Interviewer: The target is bacterial 8-oxo-dGTP diphosphatase: MIDHRLVAGLFRAGDGVLLCHRRSDRRWYPDVWDLPGGHVDDGENPRRALVRELREELGVHVDVPTEGPDTVIRDRDARIELSIWLIDSWRGEIANVAPDEHDDIRWFAAGDIASLSLAHPRYPELLRRALGDVL

The starting minibinder is: MDEELKELFKEAKKEAGSGLGAAGAAKEISEYISKNDLTEEEYSKLSKSEQNLYNLVKAGELTSESSSKFMKALKKEN

Modelled complex:
Amino acid sequence: MIDHRLVAGLFRAGDGVLLCHRRSDRRWYPDVWDLPGGHVDDGENPRRALVRELREELGVHVDVPTEGPDTVIRDRDARIELSIWLIDSWRGEIANVAPDEHDDIRWFAAGDIASLSLAHPRYPELLRRALGDVL
Amino acid sequence: MDEELKELFKEAKKEAGSGLGAAGAAKEISEYISKNDLTEEEYSKLSKSEQNLYNLVKAGELTSESSSKFMKALKKEN
Repeated sequence: MIDHRLVAGLFRAGDGVLLCHRRSDRRWYPDVWDLPGGHVDDGENPRRALVRELREELGVHVDVPTEGPDTVIRDRDARIELSIWLIDSWRGEIANVAPDEHDDIRWFAAGDIASLSLAHPRYPELLRRALGDVL
Repeated sequence: MDEELKELFKEAKKEAGSGLGAAGAAKEISEYISKNDLTEEEYSKLSKSEQNLYNLVKAGELTSESSSKFMKALKKEN
């Protein structure tokens, strides 16, 4: 069994979280809202991987906290270990730098989350907690 | 058979640099390879990185590190 090492950033601003919509033409995880992030490369520090992925996908720079990750999702059926950092500040303007990967990037408030198709079953509670902690 | 694996690799290239999608690609490809033997002709049509992945799966030696290397290599070959 192979566990992929993944990293993601949970961006928060006001009462919203940032999600990226996966294209509907994908074979895996089509048409769902996901967190920005990606693979940890061979020999790469996870925090450096997150910095790289956020620049590549959103065009922003994040000083990823050393105290993280804030959450780790281990899912044997999906064969992943996904480390997630809360991101409350960044440099640059968020943009869809990877339009081949995501066809939309959007902020969602707490009331919007329940209606979304999310990429992982643990995301609804994760997002609710992240937004509840702000308020 | 060869056509199915080639289609899986084609779809996997779209996931190079992604998170959950790349993991899904690697999982499905490794499961396919575990259940199916390629002929020598089919194997010879694979890229070097695809051959390396095939060999690791057949030997039961696939790791998170080698899966990540494979996904990265697919991006470069494009």

All structures and outcomes here are computed predictions, not measurements.

What do binder mutations E28→F and E31→Y in helix 2, with E65→D in helix 5, do?

Designer: The predicted effect is negative. Binder E28 forms a salt bridge with target R27 and a hydrogen bond with target W28; phenylalanine keeps only the packing against W28. Tyrosine loses the salt bridge to target R79, while aspartate remains near the like-charged target D42. Lost polar pairings may explain the decline.

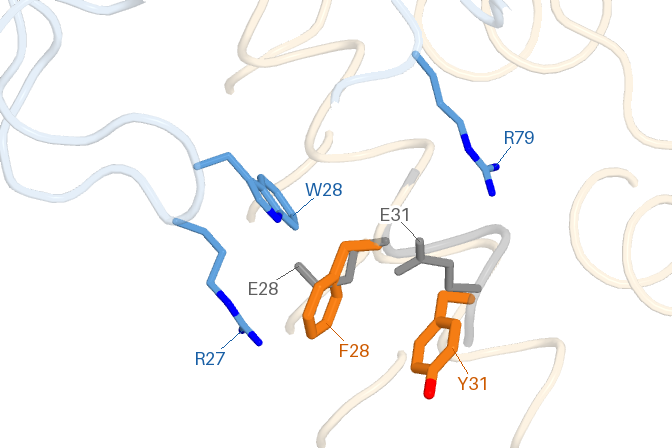
E28→F and E31→Y near target R27, W28 and R79, with old side chains gray, new ones orange and target residues blue. The close-ups each come from a single predicted structure, whose polar contacts are dashed; the discussion ignores those that don't recur across predictions.

Interviewer: Again from the start, what about E11→R and A12→E in helix 1, with K69→R in helix 5?

Designer: The predicted effect is strongly negative. Originally, binder E11 and A12 lie against target W28, and binder K69 pairs with target D42. The mutant cannot be placed reliably, so its contacts offer no explanation.

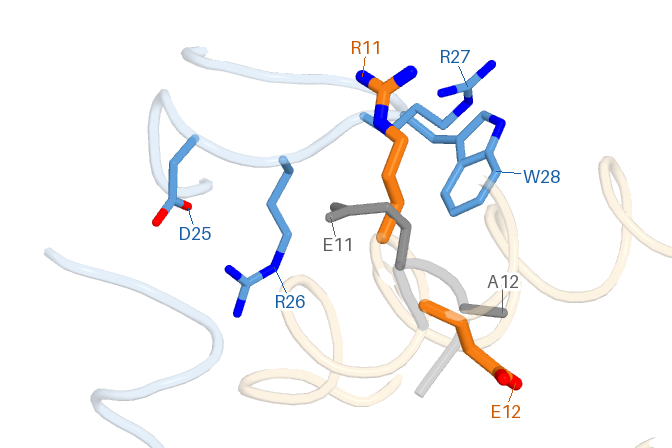
E11→R and A12→E, laid onto the earlier pose, near target D25, R26, R27 and W28.

Interviewer: And S18→Q in the loop, G19→I in helix 2 and S68→N in helix 5?

Designer: These have a large negative predicted effect. Glutamine reaches target R22 and E101, but the backbone hydrogen bond to target H39 disappears. Isoleucine meets target L6 and G37, and asparagine meets H39. The added bulk may displace the binder's loop.

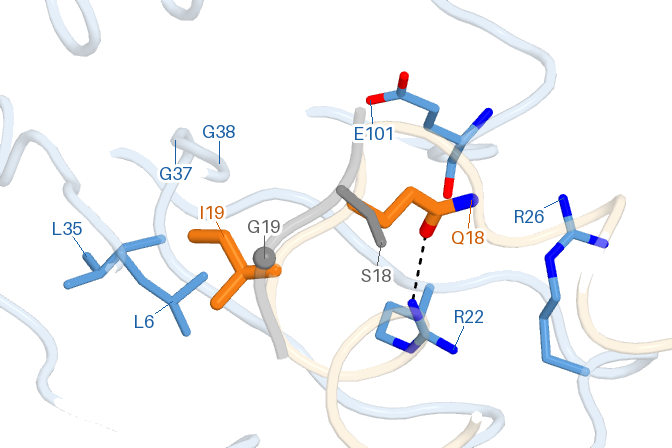
G19→I and S18→Q near target L6, R22, G37 and E101.

Interviewer: How do L20→M and G24→L in helix 2 fare?

Designer: Their predicted effect is negative. Methionine loses leucine's contact with target L6. Binder L24 rests against target W28, Y29 and A78, but lacks glycine's backbone hydrogen bond to W28. Contacts with target R79 also vanish, suggesting that the helix sits differently.

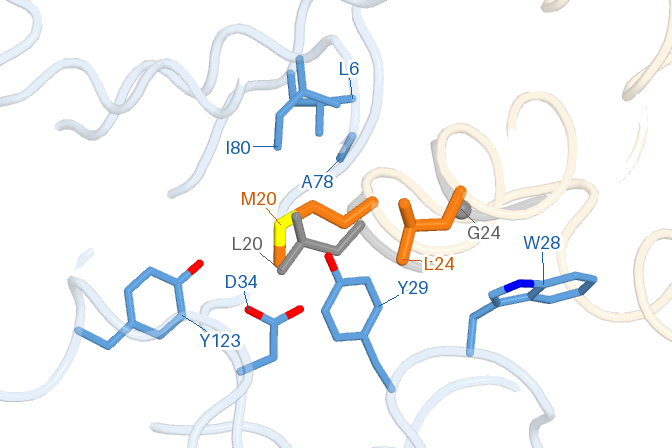
L20→M and G24→L near target L6, W28, Y29 and A78.

Interviewer: What about G24→A and K27→N in helix 2, with S64→P in helix 5?

Designer: The predicted effect is positive, making this the best design so far. Alanine packs against target W28. Asparagine trades lysine's contacts with target D77 and R79 for hydrogen bonds to target H4 and the A78 backbone. Proline gives up serine's bond to the target D3 backbone. A snugger helix 2 may outweigh the salt bridges lost elsewhere, though no single mutation can be credited.

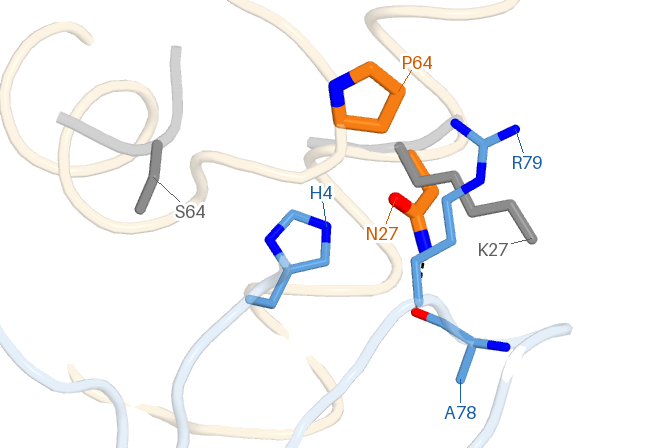
S64→P and K27→N near target H4, A78 and R79, with the old binder laid onto the new pose.

Interviewer: Building on that, what do A24→R and A25→E in helix 2, plus E61→L in a loop, do?

Designer: The predicted effect is strongly negative. Both alanines lay against target W28. Arginine adds bonds to target Y29 and D77, glutamate hydrogen-bonds to W28, and position 61 stays off the interface. Binder helix 1 loses packing against target R27 and W28, perhaps because the larger, charged side chains crowd it.

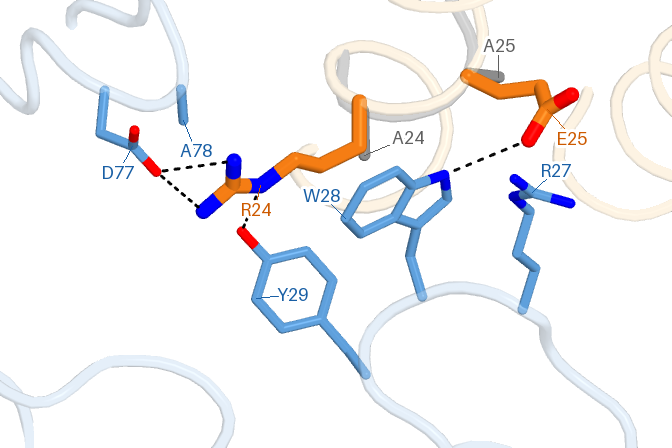
A24→R and A25→E near target W28, Y29, D77 and A78.

Interviewer: And A26→T in helix 2 with T63→S in the loop before helix 5?

Designer: Here the predicted effect is positive, and both carry forward. Threonine packs against target H4, which alanine only grazed, while serine comes just within reach of target D3. The binder's A23 backbone also gains a hydrogen bond to H4, so the pair may improve the fit along the target's N-terminal segment.

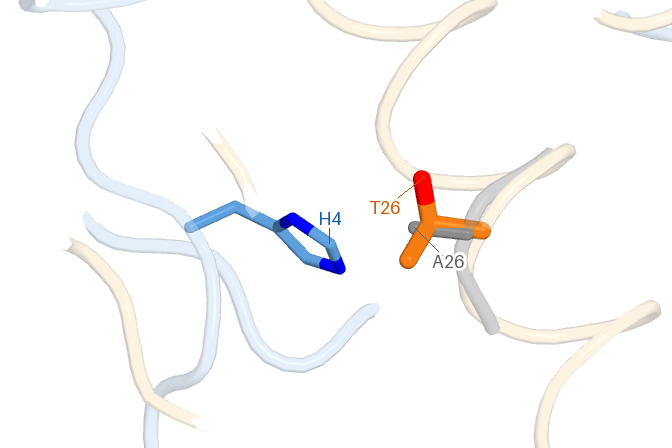
A26→T beside target H4.

Interviewer: What happens with G19→A, N27→R and K69→M?

Designer: The predicted effect is negative. Alanine leans on target L6 and G38. Arginine keeps the bond to the target A78 backbone but loses the one to H4, and methionine cannot form lysine's salt bridge with target D42. Those polar losses may outweigh the new packing.

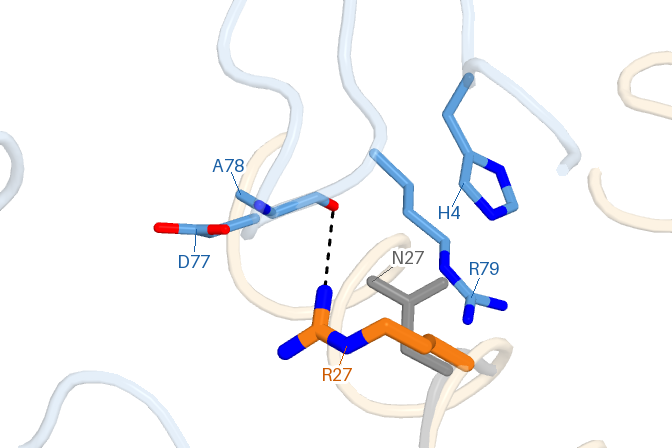
N27→R near target H4, D77, A78 and R79.

Interviewer: What about A22→G in helix 2 and Y43→F in helix 3?

Designer: The predicted effect is about neutral, so neither is kept. Binder position 22 only brushes target H39 either way, and position 43 makes no lasting contact with the target.

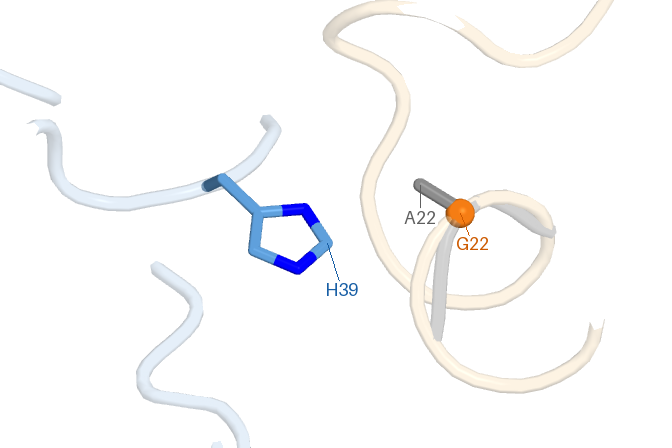
A22→G beside target H39.

Interviewer: And the loop mutations L62→H and S63→Q?

Designer: They have a negative predicted effect. Both old residues touched target D3, serine only lightly; neither replacement holds a contact. Binder P64 and E65 also let go of target R5, suggesting that this loop helps position helix 5.

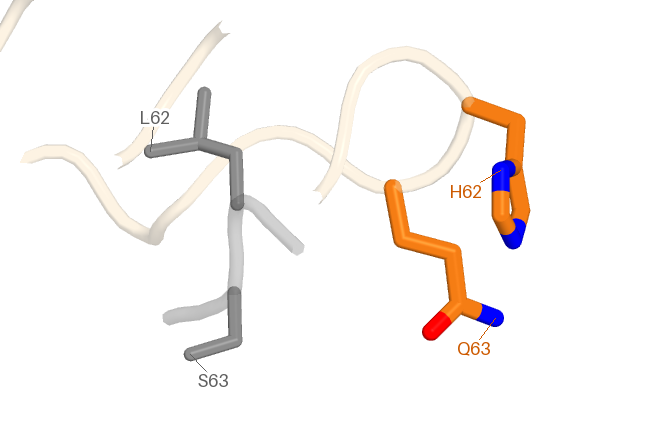
L62→H and S63→Q, with the old binder laid onto the new pose and no target residue close enough to draw.

Interviewer: How does the mutant with G19→L, E28→D and S68→K do?

Designer: Its predicted effect is negative. Leucine fills space by target L6, G37 and G38, where glycine made little contact. The shorter aspartate keeps target W28 but loses the R27 salt bridge. Lysine pairs with target D41 yet approaches the like-charged R52. Electrostatic costs or crowding could be responsible.

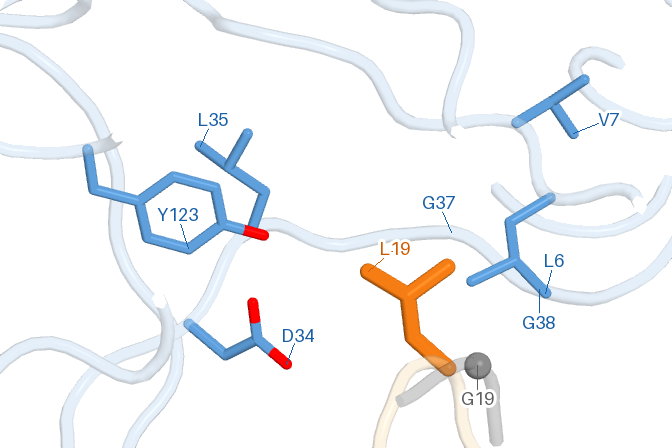
G19→L near target L6, G37 and G38.

Interviewer: What about E4→F in helix 1, with A25→F and L62→F?

Designer: The predicted effect is negative. Binder F4 forfeits the salt bridge to target R27. Binder F25 contacts target W28, as alanine did, while binder E28 loses its packing there. Binder F62 adds target H4 to its D3 contact, apparently too little to compensate.

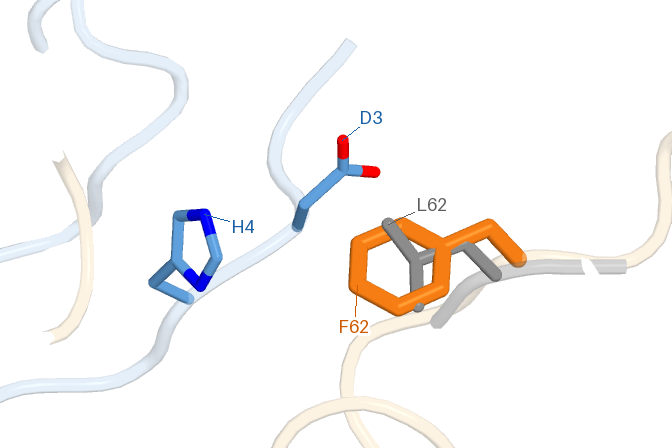
L62→F near target D3 and H4.

Interviewer: And L20→F and A23→Y in helix 2, with P64→E?

Designer: A large negative effect is predicted. Phenylalanine spreads beyond target Y29 and A119 to residues including L6 and I80, tyrosine reaches target A78 and I80, and glutamate pairs with target R5. However, binder N27 loses its bonds to target H4 and A78. The rings may prop the helix away from those partners.

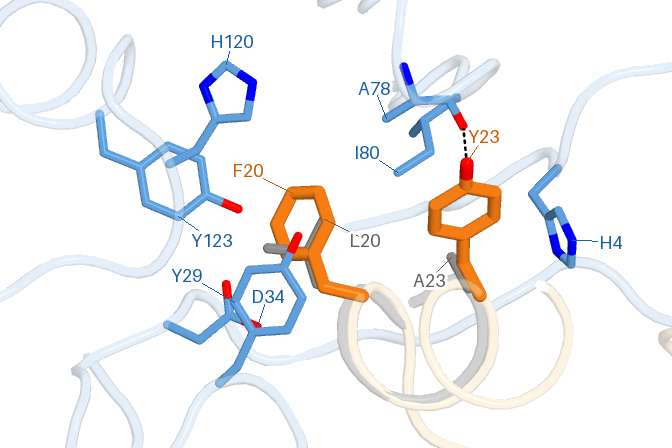
L20→F and A23→Y near target H4, Y29, A78 and I80.

Interviewer: What do L20→M, A24→F and N27→K do together?

Designer: The predicted effect is strongly negative. Methionine exchanges target A119 for I80, and phenylalanine adds target A78. Lysine merely rests against target D77, giving up asparagine's hydrogen bonds, and the binder's A23 backbone releases target H4. Again, bulk seems to come at the expense of close polar contacts.

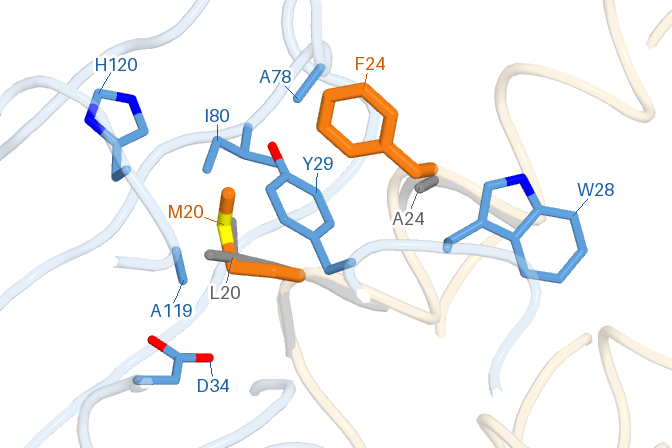
L20→M and A24→F near target W28, Y29, A78 and I80.

Interviewer: And L20→M with A23→T and P64→T?

Designer: That has a negative predicted effect. Methionine adds target H120, and binder T23 adds target I80. Binder T64 bonds to the target D3 backbone, but proline's packing across target I2, D3 and R5 is gone, as is binder E65's salt bridge to R5. A looser helix 5 is a plausible cause.

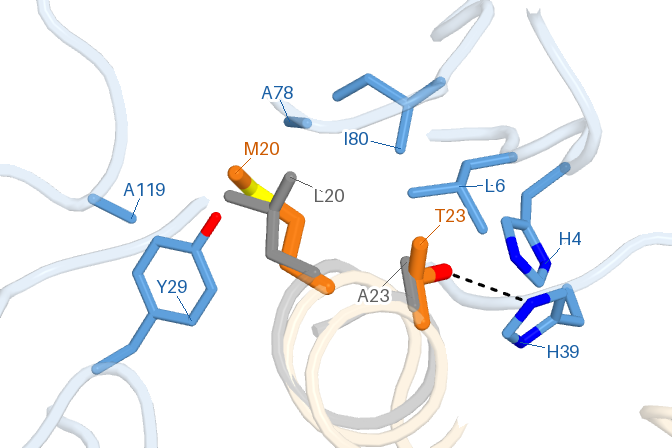
L20→M and A23→T near target H4, Y29, I80 and A119.

Interviewer: What about E15→Y in helix 1 and S18→T?

Designer: The predicted effect is negative. Tyrosine lies against target R26, abandoning glutamate's salt bridge with target R22 and packing on W28. Threonine contacts target G38 and E101 but loses the backbone bond to H39. Either loss could matter.

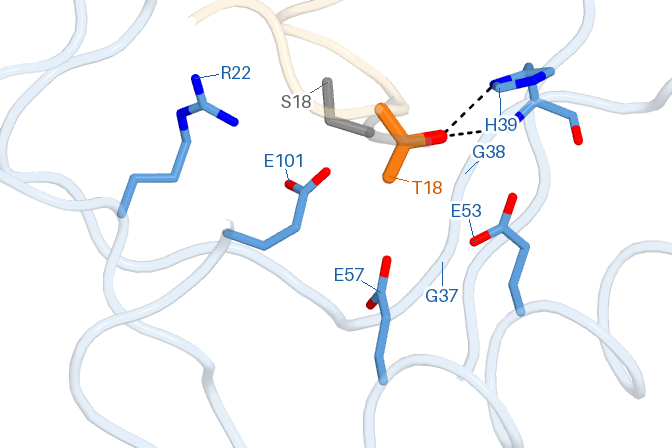
S18→T near target G38, H39 and E101.

Interviewer: How do L8→F and A12→V in helix 1 fare with G19→H?

Designer: Their predicted effect is negative. Phenylalanine and valine add packing against target W28, and histidine makes bonds that glycine lacked, to target D34 and the L35 and G37 backbones. Binder E4 loses its salt bridge to target R27, but the contacts, mostly gains, do not readily explain the result.

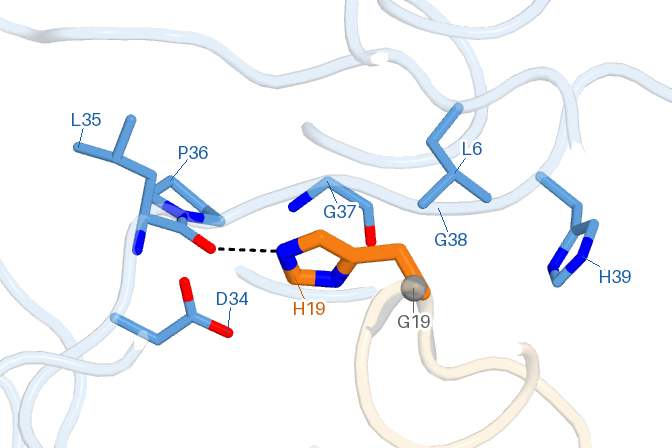
G19→H near target L6, D34, L35 and G37.

Interviewer: And A22→G with S49→A in helix 4 and S68→A?

Designer: The predicted effect is positive, and all three are kept. Binder A68 packs against target D41 and D42, replacing serine's bond to the D42 backbone. Glycine still only skims target H39, and position 49 is off the interface. Binder K14 and E15 gain bonds to target R26, and binder G17 to the H39 backbone, perhaps offsetting lost salt bridges to D41 and D42. A22→G was neutral alongside Y43→F, but individual contributions here remain unresolved.

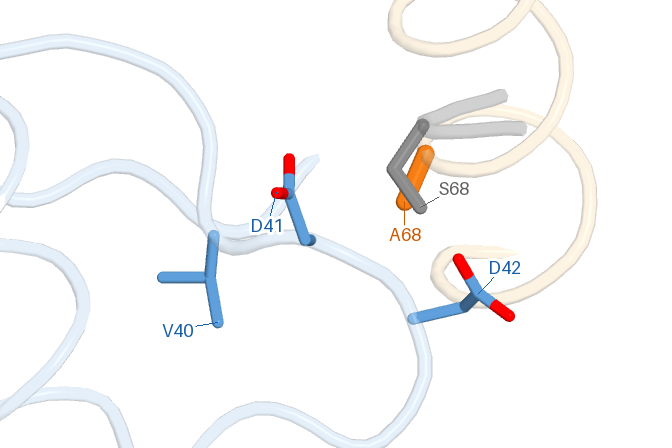
S68→A near target V40, D41 and D42.

Interviewer: Which design is best overall?

Designer: The one carrying A22→G, G24→A, A26→T, K27→N, S49→A, T63→S, S64→P and S68→A. Their combined predicted effect is strongly positive, and the interface is modelled with confidence. Its sequence is: MDEELKELFKEAKKEAGSGLGGAAATNEISEYISKNDLTEEEYSKLSKAEQNLYNLVKAGELSPESSAKFMKALKKEN

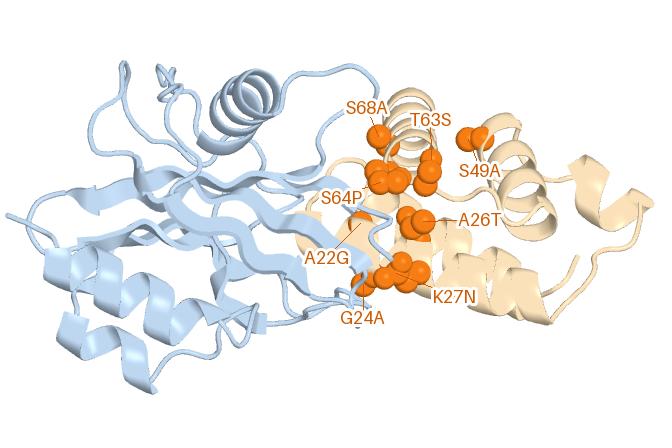
The whole final complex, with the target pale blue, the binder pale orange and side chains that differ from the start as orange spheres.

Interviewer: What does this target want from a binder?

Designer: The predictions favor a close-fitting helix 2: glycine at 19, leucine at 20 against target Y29 and A119, and alanines at 23 to 25 against target H4, W28 and Y29. Compact polar binder residues T26 and N27 engage target H4, with asparagine also bonding to target A78 and R79.

They also favor glutamates at binder 4, 15 and 28 facing target R22, R26 and R27, and a loop whose backbone at 17 and 18 can bond to target H39. Binder L62, P64 and E65 cover target I2, D3 and R5, while a small residue at 68 fits against target D41 and D42.

They disfavor enlarging binder positions 19 and 23 to 25 beyond these choices, or replacing N27 or those glutamates. Since mutations came in groups, these are patterns rather than isolated effects, but extra contacts from bulky side chains repeatedly fail to improve predicted binding.